Student: How does a binder grip a surface that mixes greasy side chains with both kinds of charge? My target is a DUF2794 domain-containing protein from Alphaproteobacteria.

Target: MQTVSPTARPKPEPVMWTRRELDTILRVYGRFVAQGEWKDYAIDGLRTEAVFSIFRRHSEMPMFSVIKTPADANRQGQFKVVSVSGQILKRGHDLTQVMTVFDKKKFRVID

Starting nanobody: QVQLQESGGGLVQPGGSLRLSCAASGTTESLYYAGWYRQAPGKERELVASIIGLGFTKYAESVEGRFTISRDNVKNTLYLQMNSLKPEDTAMYYCRDLFDNSWGQGTQVTVSS

The predicted pose of the binder on its target:
Amino acid sequence: MQTVSPTARPKPEPVMWTRRELDTILRVYGRFVAQGEWKDYAIDGLRTEAVFSIFRRHSEMPMFSVIKTPADANRQGQFKVVSVSGQILKRGHDLTQVMTVFDKKKFRVID
Amino acid sequence: QVQLQESGGGLVQPGGSLRLSCAASGTTESLYYAGWYRQAPGKERELVASIIGLGFTKYAESVEGRFTISRDNVKNTLYLQMNSLKPEDTAMYYCRDLFDNSWGQGTQVTVSS
């Protein structure tokens, strides 16, 4: 829990995942790591969004990104999964439901 | 706000071992997303190892196989077991809570014959 600023200063701080959000993502991530499908991750907090990047190999480009954009919470939903091409694979208000995009067979890639 | 205190640094011969500890206290005590960084003189601070969630770990290539990060959630303490130490491991080692972006003050590790 961050300390509340008395002046509510403009927040230069990045958008961050909560522990519950990360647990939700990591539950799915761990399944694919155990299957040998995913090898690495990166977590970034940006000015407008938090990003969890998923890598098939130790490459420079993520295979998927899970993104929280709080500004979208009152519209299409603040959570989305995006492919390497930039295509939105699933978007919504509930991170658990958005993460079910990975339950489809096409995301269980076998090399 | 997490307060972090490192310990366990010291002088050791090449091939030796050290175990660093980082005790966390304050408003968050889980070390949910935490890591060890190091900074050698004249170099930038670099990630050595990190741990997140249920125990997903990452290691710098230069230490993989020699160092082990671990966490005790009961004691709220992060560890770095450093084996087969080399002179190039000489650095100030810092504990970081990546969730809160909090840093410890550092503990010096010196590997020299």

Tutor: It has to cover hydrophobic groups without stranding charges. The target presents R19, L22, D23, L26 and Y29 on a helix, D40, Y41 and I43 on a strand, and M16 and T18 in a loop. Numbering is sequential along each chain, with no antibody scheme. All structures and binding effects here are computed, not measured.

Student: The nanobody's I52, in CDR2, rests on target L26 and Y41. Does binding get worse or better with I52V?

Tutor: Better, most likely, so it becomes the running best. Valine keeps both contacts and adds I43, while nanobody Y33 reaches M16 and nanobody F56 gains packing and a backbone hydrogen bond with Y41. The smaller side chain may let the loop settle closer.

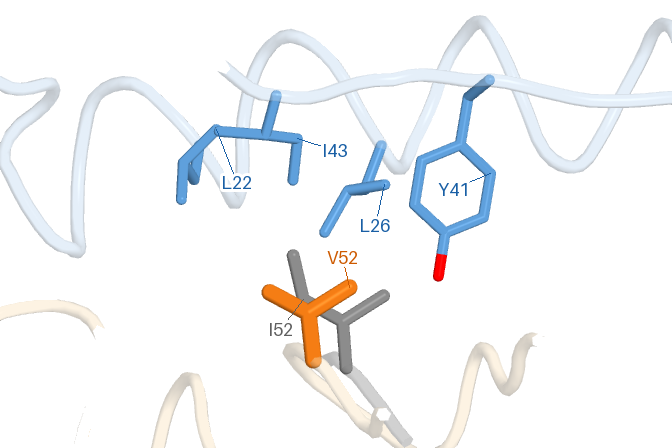
I52V, with the old side chain gray, the new one orange, and target L22, L26, Y41 and I43 blue. The close-ups each come from a single predicted structure, whose polar contacts are dashed; the text follows the consensus of the predictions, so the two can differ.

Student: Our Y32, in CDR1, lies against target R19, L22 and D23, hydrogen bonding to D23's side chain and backbone. Would Y32F bind better or worse than the running best?

Tutor: Worse, by prediction. The ring still packs, but the bonds to D23 vanish, as does our F56's backbone bond. Losing the hydroxyl may matter in this setting.

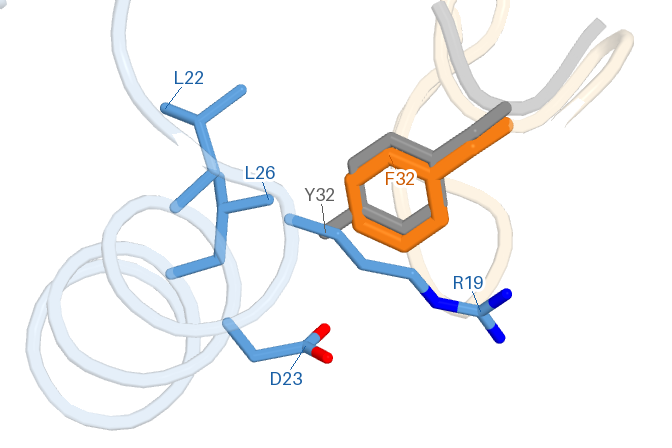
Y32F beside target R19, L22, D23 and L26.

Student: Our L54, in CDR2, has no lasting target contact. Can I order L54P without losing binding?

Tutor: Yes, binding is predicted to improve, and the swap is carried forward. Proline only grazes target L26, so contacts explain little. It might stiffen the loop in a useful shape.

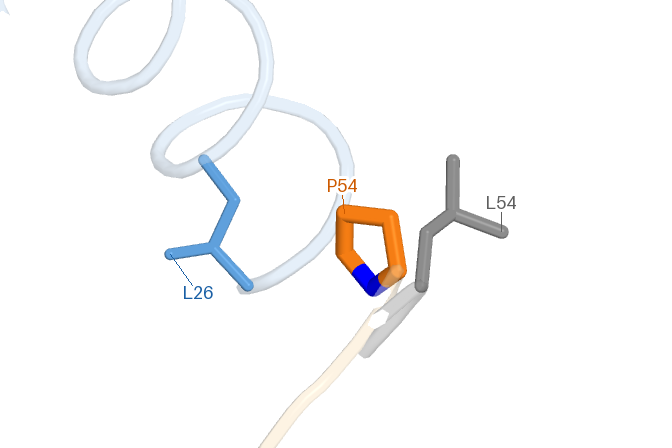
L54P near target L26.

Student: Our S30, in CDR1, just brushes target R19. Is binding worse or better with S30W?

Tutor: Most likely neither, so serine stays. Tryptophan finds no consistent partner, and its bulk presumably goes unused.

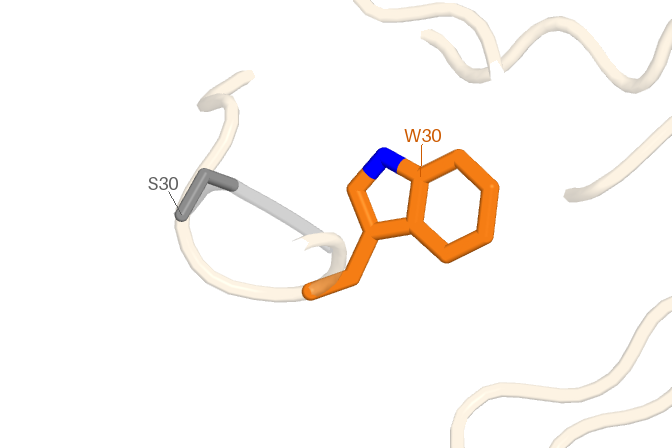
S30W, with the old binder laid onto the new pose and no target residue close enough to draw.

Student: Our K58, in CDR2, forms a salt bridge with target D40, packs against Y41 and hydrogen bonds to its backbone. How would K58Y compare with the running best?

Tutor: Far worse, in the prediction, with no reliable placement on the target. Tyrosine lacks the positive charge, so it probably forfeits an anchor on the strand.

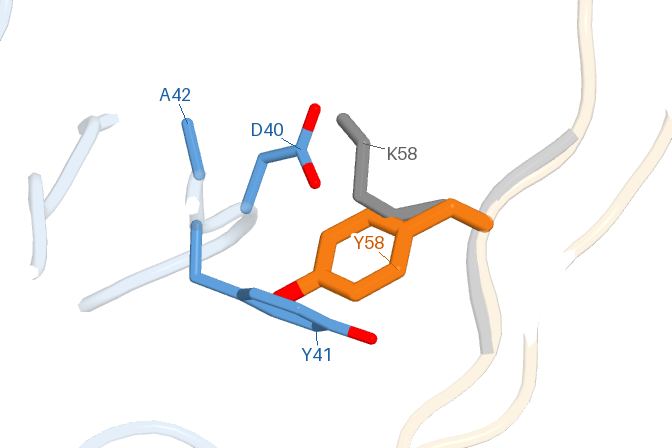
K58Y laid onto the earlier design's pose, beside target D40, Y41 and A42.

Student: Our Y32 touches target R19 as well as L22 and D23. Can I safely order Y32D?

Tutor: No, predicted binding drops sharply. Aspartate forms a salt bridge with R19, but the pose shifts: our Y33 takes over D23, and both it and our V52 lose I43. One charge pair apparently cannot replace the ring's packing.

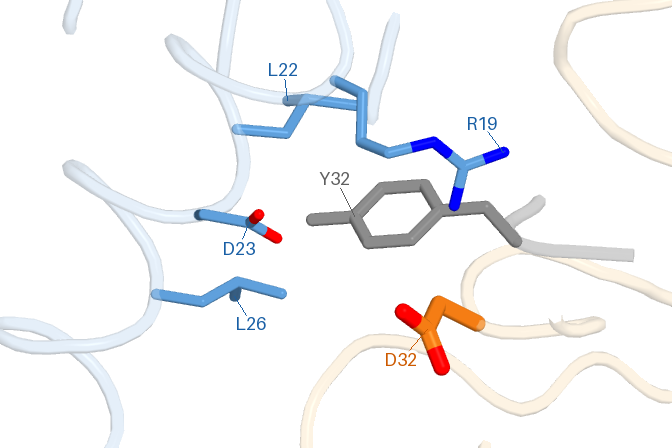
Y32D beside target R19, L22, D23 and L26.

Student: Does binding get worse or better with Y32K, replacing the same tyrosine that bonds to target D23?

Tutor: Much worse, most likely, and no trustworthy pose emerges. Lysine could in principle pair with D23, but it may be repelled by R19 and offers no flat face.

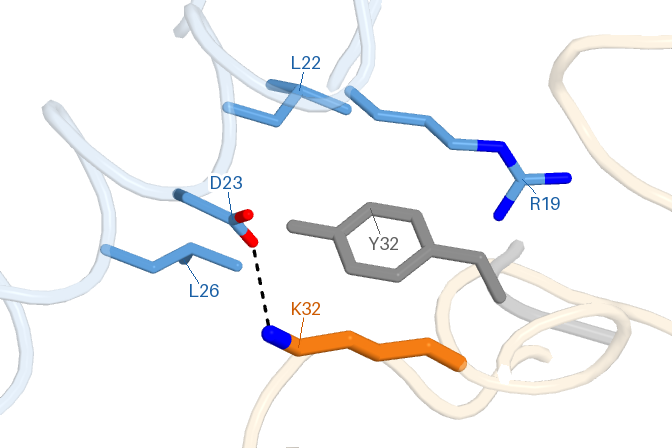
Y32K beside target R19, L22, D23 and L26.

Student: Would Y32W, a larger ring against target R19, L22 and D23, bind better or worse?

Tutor: Worse than the running best, as modelled. Tryptophan adds L26 but makes no hydrogen bonds to D23, and our Y33 and F99 lose M16. The extra bulk may disturb its neighbors.

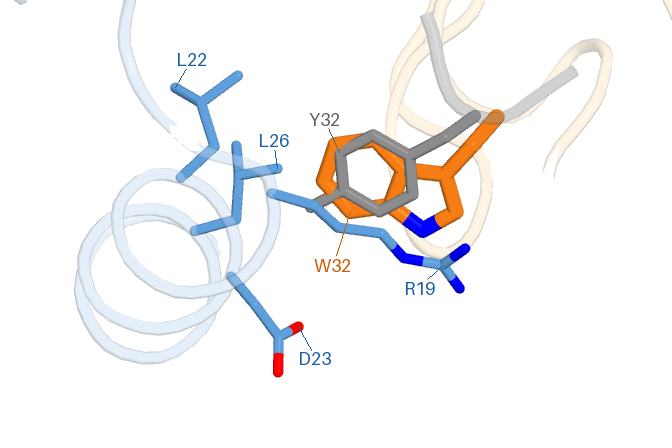
Y32W beside target R19, L22, D23 and L26.

Student: Our F99, in CDR3, touches target M16, T18, R19 and L22. Can I order F99L without losing binding?

Tutor: Yes, predicted binding improves, making this mutant the running best. Leucine keeps M16, R19 and L22 but gives up T18, and our Y33 loses M16. Those losses don't explain a gain; perhaps leucine simply fits more comfortably.

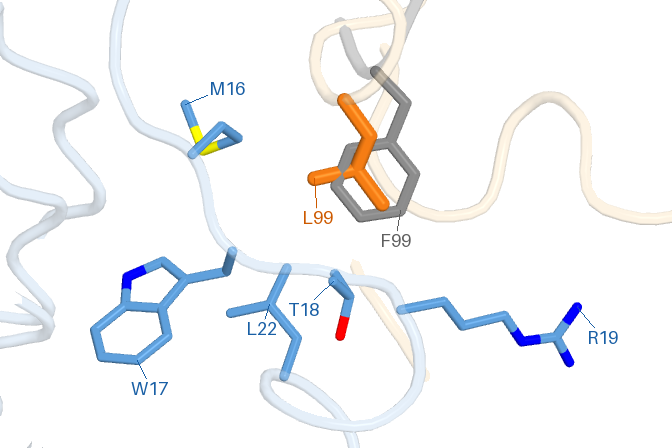
F99L beside target M16, W17, T18, R19 and L22.

Student: Our V52 nestles among target L26, Y41 and I43. Is binding worse or better with V52M?

Tutor: Far worse, most likely, with no dependable pose. Since valine also outperforms isoleucine, I infer that there is little room for a longer chain.

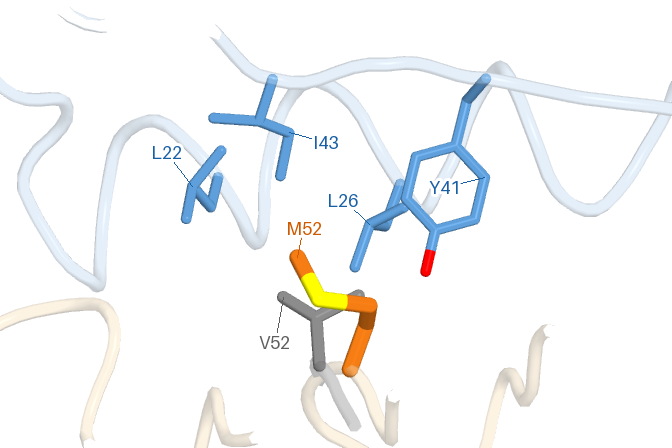
V52M beside target L22, L26, Y41 and I43.

Student: How would Y32H compare with the running best, whose tyrosine spans target R19, L22 and D23?

Tutor: It is predicted to bind far worse. Histidine packs and hydrogen bonds only with R19. Our Y33 moves onto D23 and L26, both it and our V52 lose I43, and our E29 loses R19. The smaller, more polar ring seems unable to span the site.

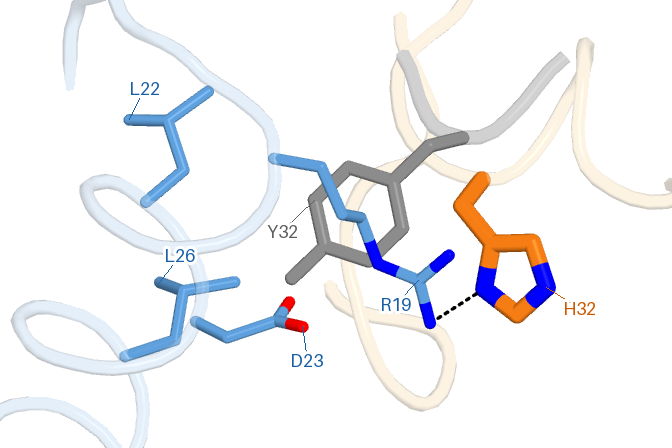
Y32H beside target R19, L22, D23 and L26.

Student: Our F56, in CDR2, contacts target L26, Y29 and Y41, with a backbone hydrogen bond to Y41. Can I safely order F56H?

Tutor: No, expect a large drop in binding. Histidine retains Y29, Y41 and the backbone bond, but loses L26, and the pose moves. This patch probably needs a more hydrophobic ring.

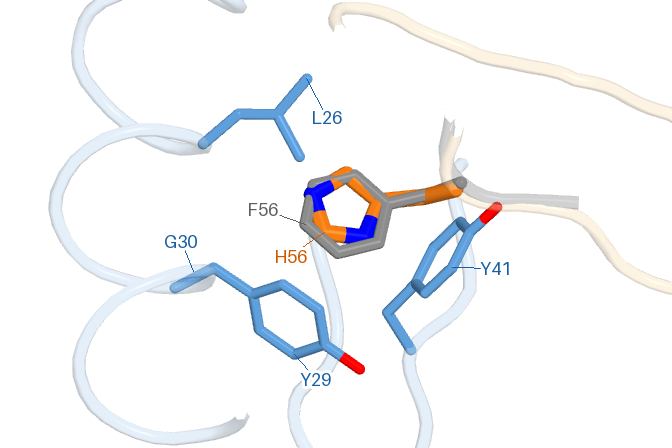
F56H beside target L26, Y29, G30 and Y41.

Student: Our L99 sits against target M16, R19 and L22. Does L99K make binding worse or better?

Tutor: Much worse, most likely, and the mutant cannot be placed with confidence. A positive charge beside R19 and two greasy side chains is plausibly costly.

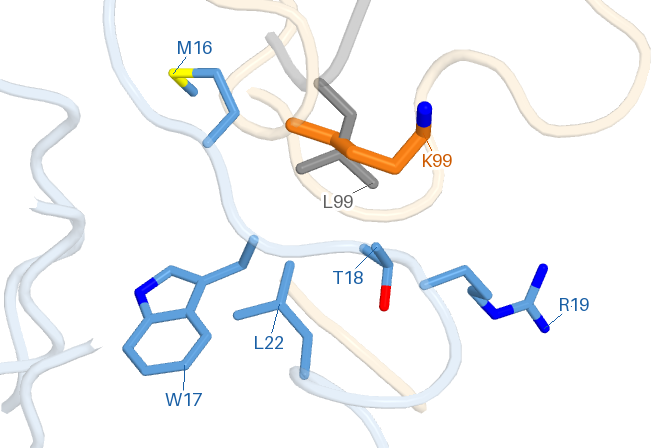
L99K beside target M16, W17, T18, R19 and L22.

Student: With P54 and L99 now in place, our Y32 still bonds to target D23. Would Y32F bind better or worse here?

Tutor: Neither; predicted binding is about the same, and tyrosine stays. Phenylalanine loses the hydrogen bonds but adds L26 to its packing, while our L99 loses L22. The hydroxyl's value seems to depend on the surrounding design.

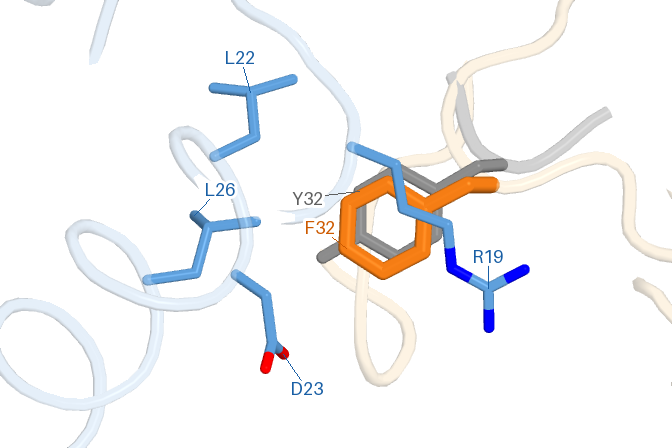
Y32F beside target R19, L22, D23 and L26.

Student: Can I order Y32A, removing the ring that covers target R19, L22 and D23, without losing binding?

Tutor: No, binding is expected to drop. Alanine touches only R19. Our Y33 takes over the bonds to D23, while our E29, V52 and F56 lose packing on R19, I43 and Y41, respectively. That rearrangement apparently falls short of replacing the ring.

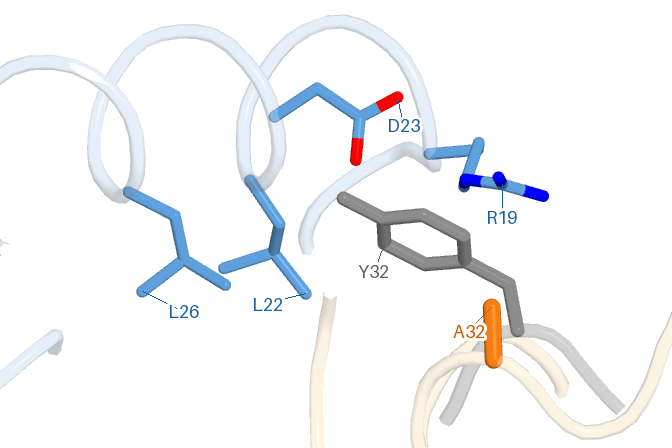
Y32A beside target R19, L22, D23 and L26.

Student: Our P54 skims target L26. Is binding worse or better with P54V?

Tutor: Most likely neither, so proline stays. Valine makes no lasting contact, suggesting that proline's ring is not essential. Both may suit the loop better than leucine.

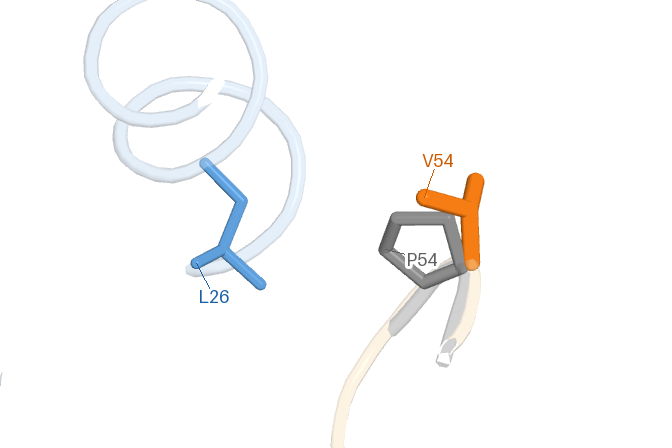
P54V near target L26.

Student: Which design comes out best overall?

Tutor: The one with I52V, L54P and F99L. It is predicted to bind far better than the start, with a confidently modelled interface.

Final nanobody: QVQLQESGGGLVQPGGSLRLSCAASGTTESLYYAGWYRQAPGKERELVASIVGPGFTKYAESVEGRFTISRDNVKNTLYLQMNSLKPEDTAMYYCRDLLDNSWGQGTQVTVSS

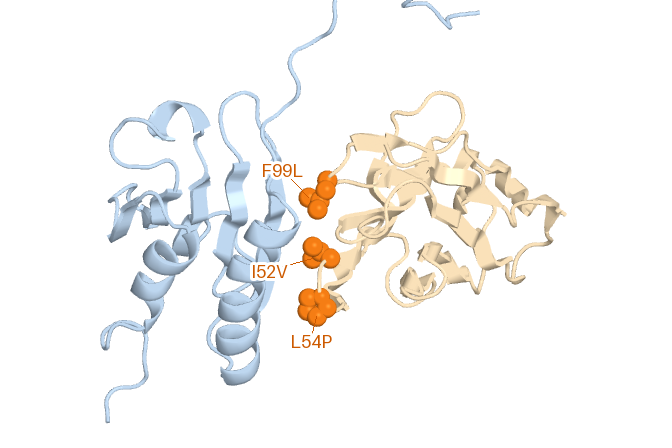
The final complex, target pale blue and binder pale orange, with side chains that differ from the start as orange spheres.

Student: What does this target want from a binder?

Tutor: The predictions favor snug hydrophobic packing with well-placed polar anchors. Binder position 32 wants a six-membered aromatic ring across target R19, L22 and D23, most dependably tyrosine. They also favor a compact valine at 52 among L26, Y41 and I43, phenylalanine at 56 against L26, Y29 and Y41, lysine at 58 for D40, and leucine at 99 against M16, R19 and L22. Binder E29 and Y33 add packing, though neither is varied. Position 54 accepts proline or valine, and bulk at 30 brings no evident gain. The predictions argue against charge at 32 or 99, histidine at 32 or 56, tryptophan or alanine at 32, a longer chain at 52, and giving up the salt bridge at 58.